Side-chain substitutions in a minibinder against ATP synthase subunit delta

The target is ATP synthase subunit delta from Veillonella montpellierensis.

Target sequence: MGVRIVADKYSEAMLELAQESNTLAQLEEELTYVQDVMKDHAELTMVLTHPVMENHVKIELIDKIFSQAISTMALNFMKVMIQRNRASYMREAIQGFITKARELRNIVEADVFVTEPLSEAAKEKLLAKLQATLQKEVILNVTIHPHIMGGMIIQIGDKRIDASVARRLEELEKTLHNAGSTQIGVNG

Starting binder sequence: DDKEEIKEELRKNNSGNKGFKKRRKDRKEEIRERIKKVIHELASKALDQLKEEAKGKDGGDKEKLQELLQEVLDLKMQLEAIAAEPAEEIEKEQ

The two are predicted to dock like this:
Amino acid sequence: MGVRIVADKYSEAMLELAQESNTLAQLEEELTYVQDVMKDHAELTMVLTHPVMENHVKIELIDKIFSQAISTMALNFMKVMIQRNRASYMREAIQGFITKARELRNIVEADVFVTEPLSEAAKEKLLAKLQATLQKEVILNVTIHPHIMGGMIIQIGDKRIDASVARRLEELEKTLHNAGSTQIGVNG
Amino acid sequence: DDKEEIKEELRKNNSGNKGFKKRRKDRKEEIRERIKKVIHELASKALDQLKEEAKGKDGGDKEKLQELLQEVLDLKMQLEAIAAEPAEEIEKEQ
Repeated sequence: MGVRIVADKYSEAMLELAQESNTLAQLEEELTYVQDVMKDHAELTMVLTHPVMENHVKIELIDKIFSQAISTMALNFMKVMIQRNRASYMREAIQGFITKARELRNIVEADVFVTEPLSEAAKEKLLAKLQATLQKEVILNVTIHPHIMGGMIIQIGDKRIDASVARRLEELEKTLHNAGSTQIGVNG
Repeated sequence: DDKEEIKEELRKNNSGNKGFKKRRKDRKEEIRERIKKVIHELASKALDQLKEEAKGKDGGDKEKLQELLQEVLDLKMQLEAIAAEPAEEIEKEQ
């Protein structure tokens, strides 16, 4: 049986529990930390997968290393894999959880190309509008490209939105101020 | 490995709260030293347990425990060699 197939069963089980308990963001952050520590310290994997070490020793190891830094729920994810003799799948299962959790959190990046720097107020309004329109958490990456036509281009994945000049931003501001959103004509 | 069995086991083990945990910003160097200390302690403890078990055994059981003892000694030496190397780089970055 392939490593990914076994590891995915653990990742998916944990993902479902994280959704049920509304801890998805917290567990993603915690398991990213565990992943980073394991990457930086190969001796952890060496002990966790070593056939001479009993499972209770492996569990004591991760307790002593991680218990003060991560939640019991994240610790138990690792402990269950050790107890079921699946420690060799642990790194893949952690990676699979992180990947799936990011997809479920509906996090998208929006690359925003502008001719001039955005004020912080304009940036906040743009972020709020994009999140409301997309129904997703948005991370803005603003880059100044003085030579673009139209003043602003927003790229999300493969889709490109050509938001025109400052006047349309002013119209958006007025619309939001009046407490009733009118869809921006270029916000497809 | 059945996903529903795994999920049930995870749910059973999560009887505690899902409270937030504070993480210290500079734990990277503390984690390194904690890992070195914990691995040393656990390997030494496993060696001591195997030695005590060997004292009470004869014949084939004793030979098997001695093989396990040698494997744990070899592992401990490998782990100590790995742990010894990062400290010098840390001193140069101060």

Every structure and binding outcome described here is a computational prediction, not a measurement.

The first variant makes the substitution Ala46Lys in the binder's second helix, where alanine has no stable contact with the target. The change is predicted to be beneficial and becomes the baseline. Lysine lies against target Met53 and forms a salt bridge with target Glu54, so its length and charge probably engage a loop that alanine cannot reach.

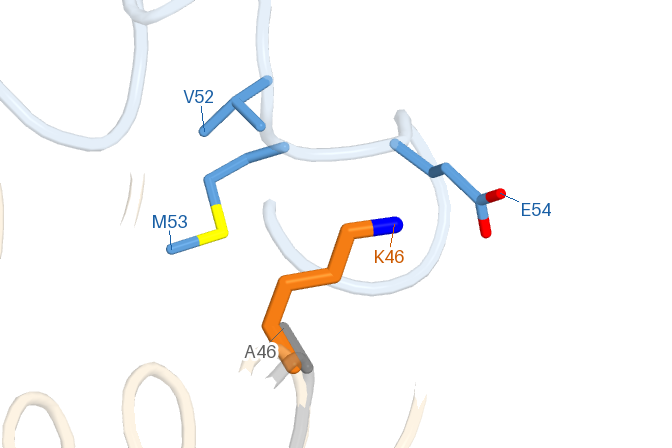
Ala46Lys, with the old side chain in gray, the new one in orange, and target Val52, Met53 and Glu54 in blue. Dashes in these pictures mark polar contacts in a single prediction; some don't hold up in repeat predictions, and the text doesn't count them.

Arg32Gln and Leu42Tyr alter the same helix, where Arg32 rests on target His41 and Leu42 on target Val57, Glu60 and Leu61. The pair is predicted to be deleterious and is not retained. Gln32 only grazes the target, while Tyr42 leaves target Glu60 and Leu61 for Met53 and a hydrogen bond to the Val52 backbone. The ring may be too large for the leucine site, although either substitution could be responsible.

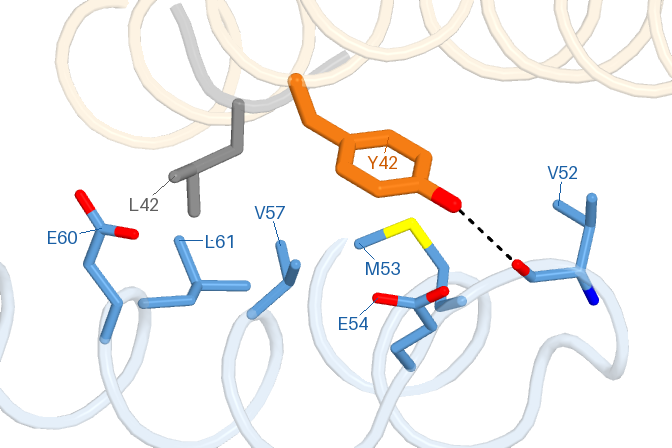
Leu42Tyr with target Val52, Met53, Val57, Glu60 and Leu61.

The next variant combines Asp1Met, Lys3Asn and Val38Tyr. In the baseline, the Asp1 backbone hydrogen-bonds to target Lys9, Lys3 pairs with target Glu16, and Val38 sits against target Leu61, Lys64 and Ile65. Predicted to be strongly damaging, the combination is discarded. The binder can no longer be placed reliably, so crowding by the tyrosine is only a conjecture.

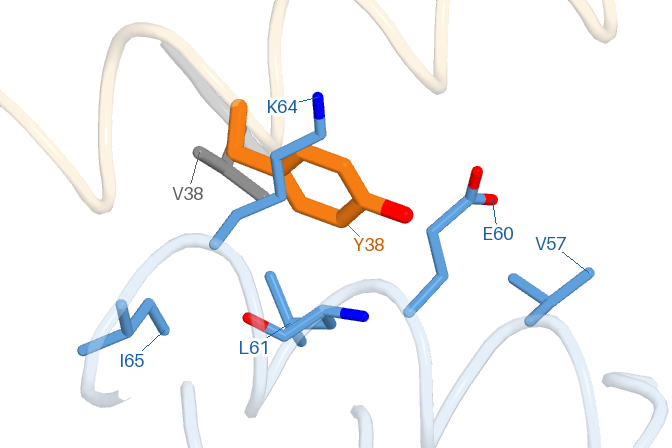
Val38Tyr with target Leu61, Lys64 and Ile65.

Asp1Gln replaces the same partner of target Lys9, and Ile35Leu accompanies it at a second-helix position touching target His41, Glu43, Leu44 and Ile65. The predicted effect is severely deleterious, and the baseline stands. The binder shifts, Gln1 holds no stable contact, and Leu35 loses target Ile65. Moving the side-chain branch away from the backbone may spoil a close fit.

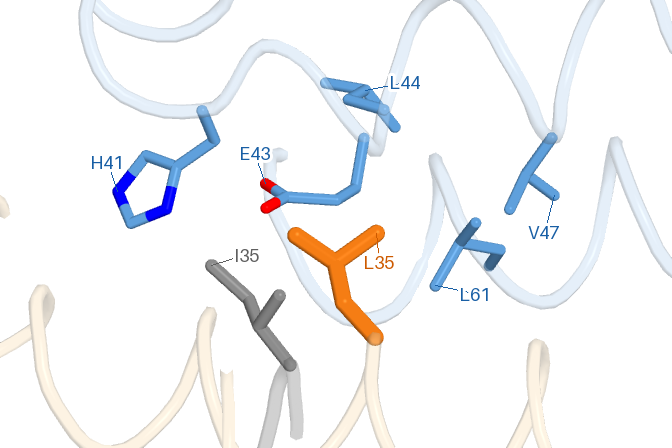
Ile35Leu near target His41, Glu43 and Leu44, with the old binder superposed on the new pose.

Ile35Leu is then paired with Glu29Lys, which replaces a second-helix residue lacking any lasting target contact. This variant is also predicted to be highly damaging and is dropped. Lys29 finds no partner, and Leu35 again misses target Ile65, as now do binder Arg34 and Val38. The leucine is the likelier cause, though the charge reversal cannot be excluded.

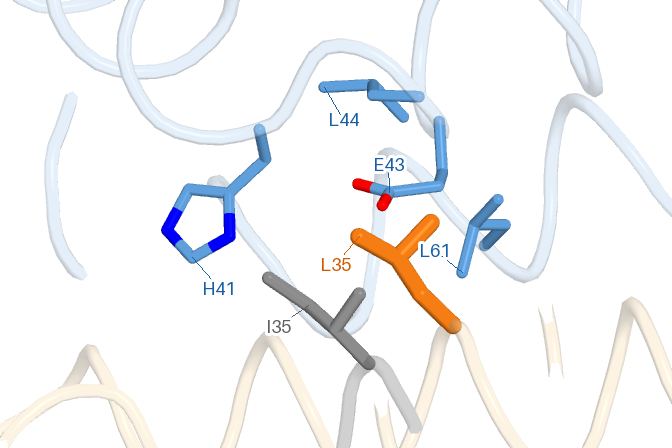
Ile35Leu with target His41, Glu43, Leu44 and Leu61, the old binder overlaid on the new pose.

Arg11Glu acts alone on a first-helix residue that lies along target Leu17 and forms a salt bridge with target Glu20. It is predicted to be strongly deleterious and is rejected. No dependable arrangement of the complex emerges, plausibly because attraction to this acidic part of the target turns into repulsion.

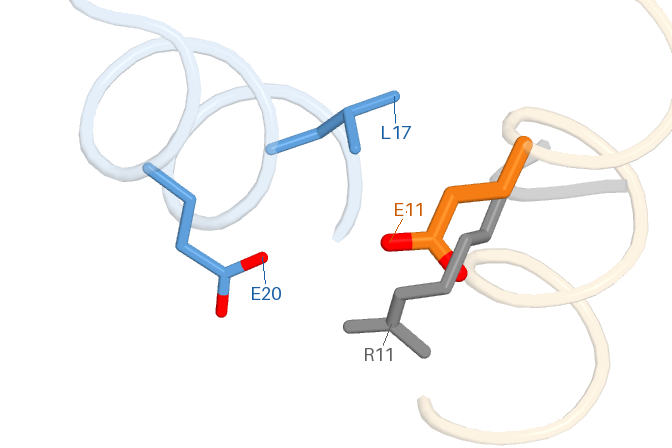
Arg11Glu with target Leu17 and Glu20.

Another variant joins Ile35Leu to Arg24Lys, in a binder loop where the arginine brushes target Gln68 and Ala69. Together they are predicted to be severely damaging, and neither is kept. Without a reliable model of the complex, contacts offer no explanation, but the mildness of the loop change again casts suspicion on Leu35.

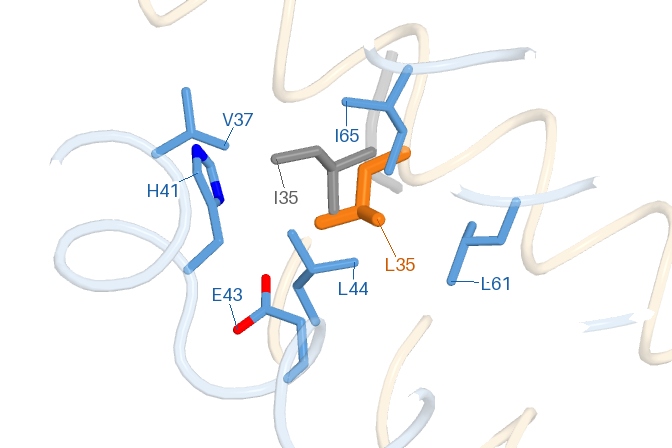
Ile35Leu with target Val37, His41, Glu43, Leu44 and Ile65.

Glu5Asp, Arg32Met and Glu41Ala come next. Binder Glu5 and Glu41 form salt bridges with target Arg84 and Lys64 respectively, and Arg32 touches target His41. The set is predicted to be neutral, leaving the baseline unchanged. Met32 preserves the histidine contact, whereas both salt bridges disappear. These ion pairs may contribute little, as is common for charges exposed to water.

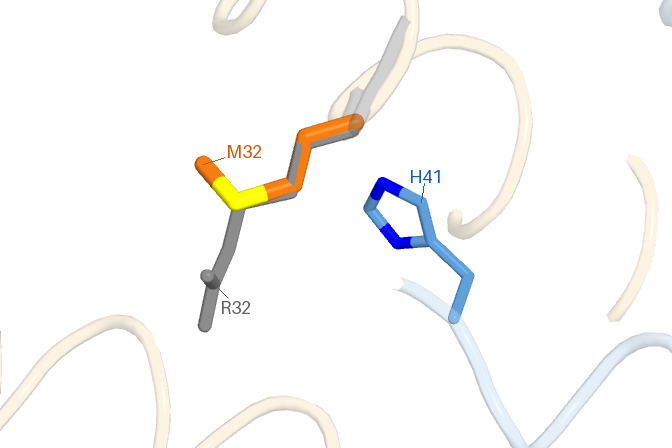
Arg32Met with target His41.

Lys3Glu reverses a charge beside target Glu12, Ala13 and Glu16, while Val38Ala shortens the residue facing target Leu61, Lys64 and Ile65. The pair is predicted to be tolerated, without gain, and is not adopted. Glu3 sits near two like charges and Ala38 loses target Leu61. New contacts elsewhere, including a hydrogen bond from binder Asp74 to target His50, might compensate, but the local changes do not explain the tolerance.

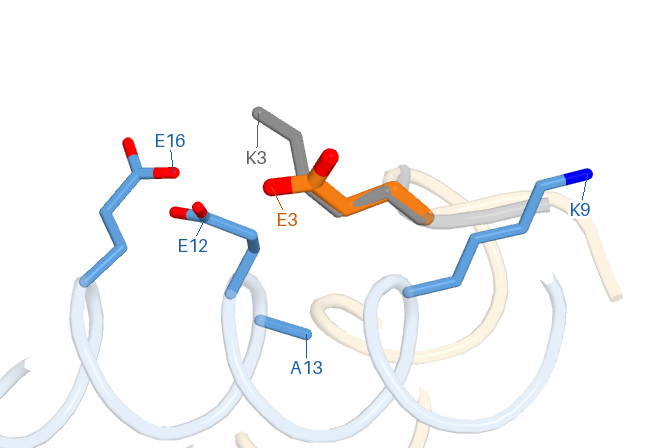
Lys3Glu with target Lys9, Glu12, Ala13 and Glu16.

Arg11Leu, at the position contacting target Leu17 and Glu20, is tested together with Ile35Leu. The result is predicted to be highly deleterious, so the baseline remains. In a shifted pose, Leu11 retains target Leu17 but cannot form the salt bridge, and Leu35 once more lacks target Ile65. Both losses may matter, and their shares cannot be separated.

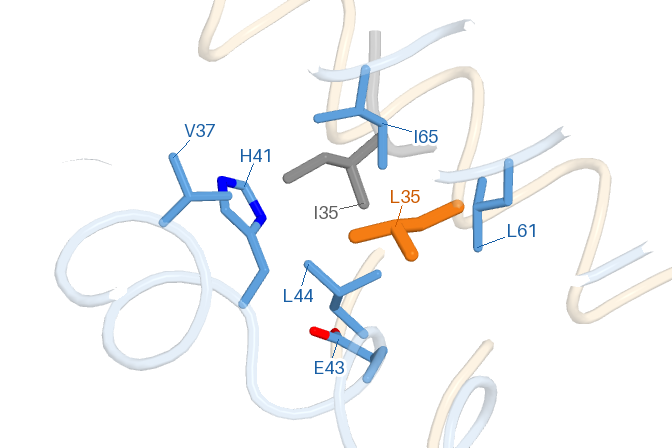
Ile35Leu among target His41, Glu43, Leu44, Leu61 and Ile65.

Glu5Met removes a salt-bridge partner of target Arg84, and Pro86Arg replaces a residue in the binder's third helix that has no persistent target contact. This pairing is predicted to be advantageous, and both substitutions join Lys46 in the baseline. Met5 makes no stable contact, while binder Arg86 forms a salt bridge with target Glu43. That bridge is a plausible source of the gain, and removing proline may also steady the helix, but neither substitution is tested alone.

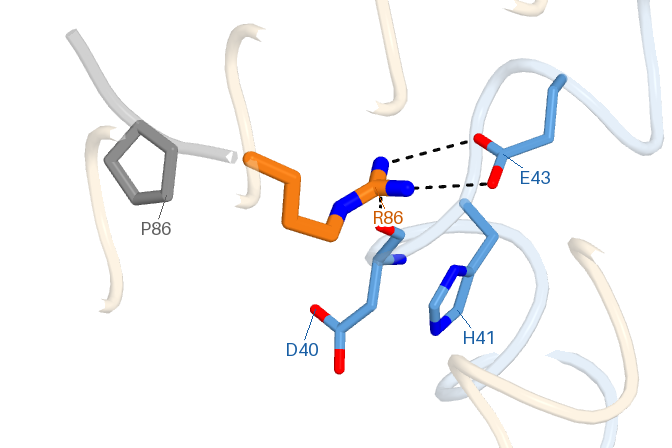
Pro86Arg with target Asp40, His41 and Glu43.

On this baseline, Asp2Gln changes a residue that skims target Arg84, and Ile31Arg changes a second-helix residue resting on target Val37. The variant is predicted to be damaging and is set aside. Arg31 keeps that contact and adds a salt bridge to target Asp40 and a hydrogen bond to target His41. Gln2 touches target Lys9, but binder Asp1 loses its bonds to target Lys9 and Arg84. Disruption at the binder's amino terminus may outweigh the added polar contacts.

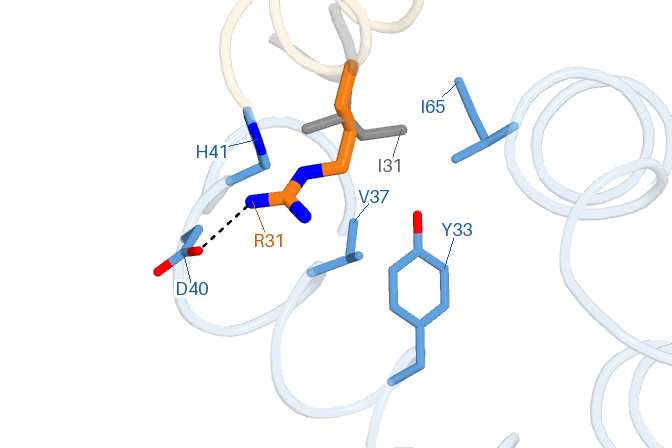
Ile31Arg with target Val37, Asp40 and His41.

Leu10Met, Phe20Val and Arg34Gln span the binder's first helix, loop and second helix. Leu10 nestles among target Ala13, Met14, Leu17 and Val80, Phe20 touches target Glu30, and Arg34 touches target Ile65. The three are predicted to be deleterious and are not carried forward. As the binder shifts, Met10 additionally reaches target Asn76 and Phe77, Val20 disengages, and Gln34 moves to target Lys64. The lost aromatic contact or the more flexible methionine could each impose a cost.

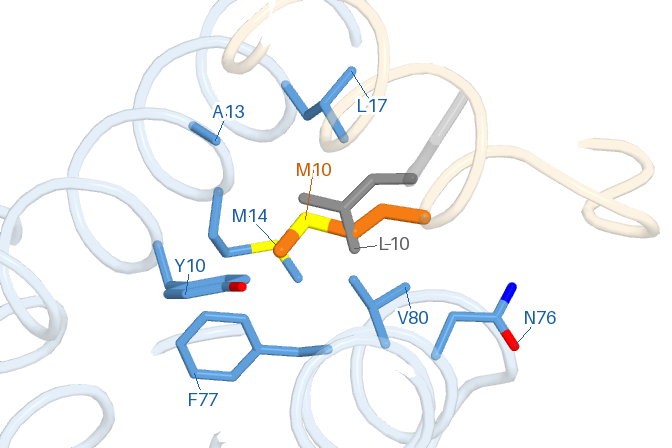
Leu10Met with target Ala13, Met14, Leu17, Asn76, Phe77 and Val80.

Lys25Gln and Asp26Tyr in the binder loop are combined with Lys45Arg in the second helix. Beforehand, Lys25 has no consistent partner, Asp26 hydrogen-bonds to target Gln68, and Lys45 pairs with target Glu60. The combination is predicted to be beneficial, and all three enter the baseline. Gln25 now lies against target Tyr33, to which the Tyr26 backbone forms a hydrogen bond. Arg45 keeps the salt bridge, though close to the like charge of target Lys64. Anchoring of the loop seems the likeliest explanation, but no single substitution can be credited.

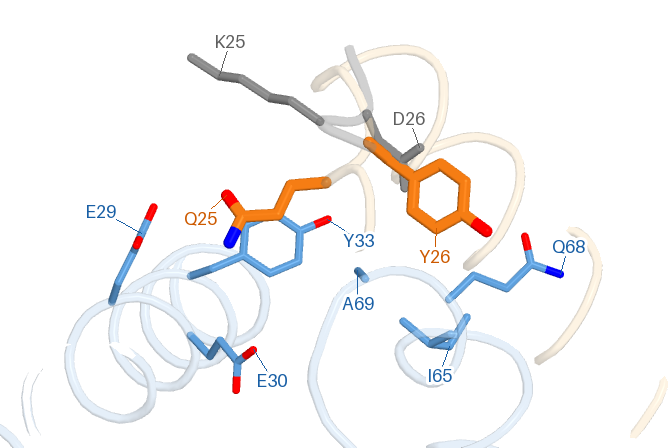
Asp26Tyr and Lys25Gln with target Glu29, Glu30, Tyr33 and Gln68.

Glu71Lys reverses the charge of a third-helix residue lying against target Val52. It is predicted to be neutral and is not kept. Lys71 maintains that contact and adds a hydrogen bond from its backbone to target His50. Either side chain can offer methylene groups to the valine, which may be why charge matters little here.

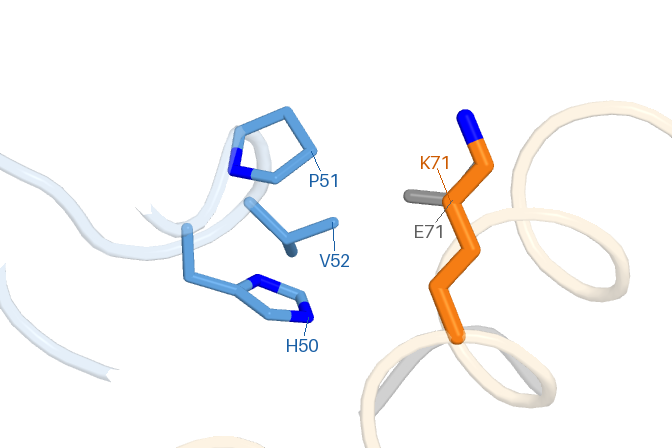
Glu71Lys with target His50, Pro51 and Val52.

The best design overall carries Glu5Met, Lys25Gln, Asp26Tyr, Lys45Arg, Ala46Lys and Pro86Arg. It is predicted to be far better than the starting binder, and its interface is modelled with confidence.

Final binder sequence: DDKEMIKEELRKNNSGNKGFKKRRQYRKEEIRERIKKVIHELASRKLDQLKEEAKGKDGGDKEKLQELLQEVLDLKMQLEAIAAERAEEIEKEQ

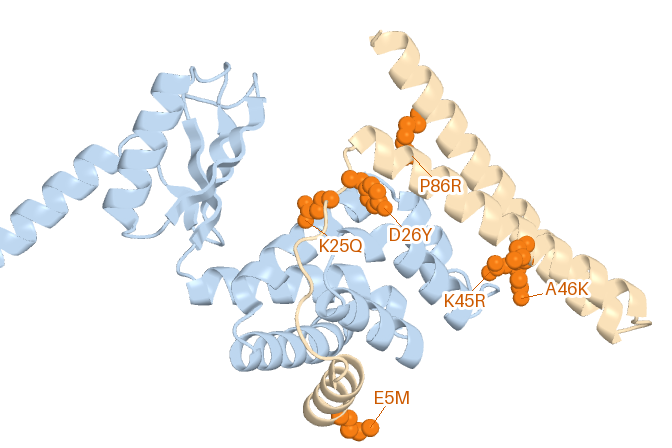
The final complex, with the target in pale blue, the binder in pale orange, and side chains that differ from the start as orange spheres.

The predictions favor a binder with closely fitting aliphatic side chains at the center of its interface. Binder Leu10 occupies the patch around target Met14, Leu17 and Val80, Ile35 spans target His41, Leu44 and Ile65, and Leu42 covers target Val57 and Leu61. The third helix adds Leu75, Leu79 and Ile82 over target Met46 and Val47, although these positions are untested. Around this core, the favored design places positive side chains at binder positions 11, 45, 46 and 86, opposite target Glu20, Glu60, Glu54 and Glu43 respectively, and brings loop residues 25 and 26 against target Tyr33.

The predictions argue most strongly against glutamate at binder position 11 and leucine at position 35, the latter present in four severely damaging variants though never tested alone. Tyrosine at 38 or 42 and changes that disturb binder Asp1 also warrant caution, on weaker evidence. Binder positions 3, 5, 41 and 71 appear more permissive, so a modelled salt bridge is not in itself a sign that a residue must be preserved.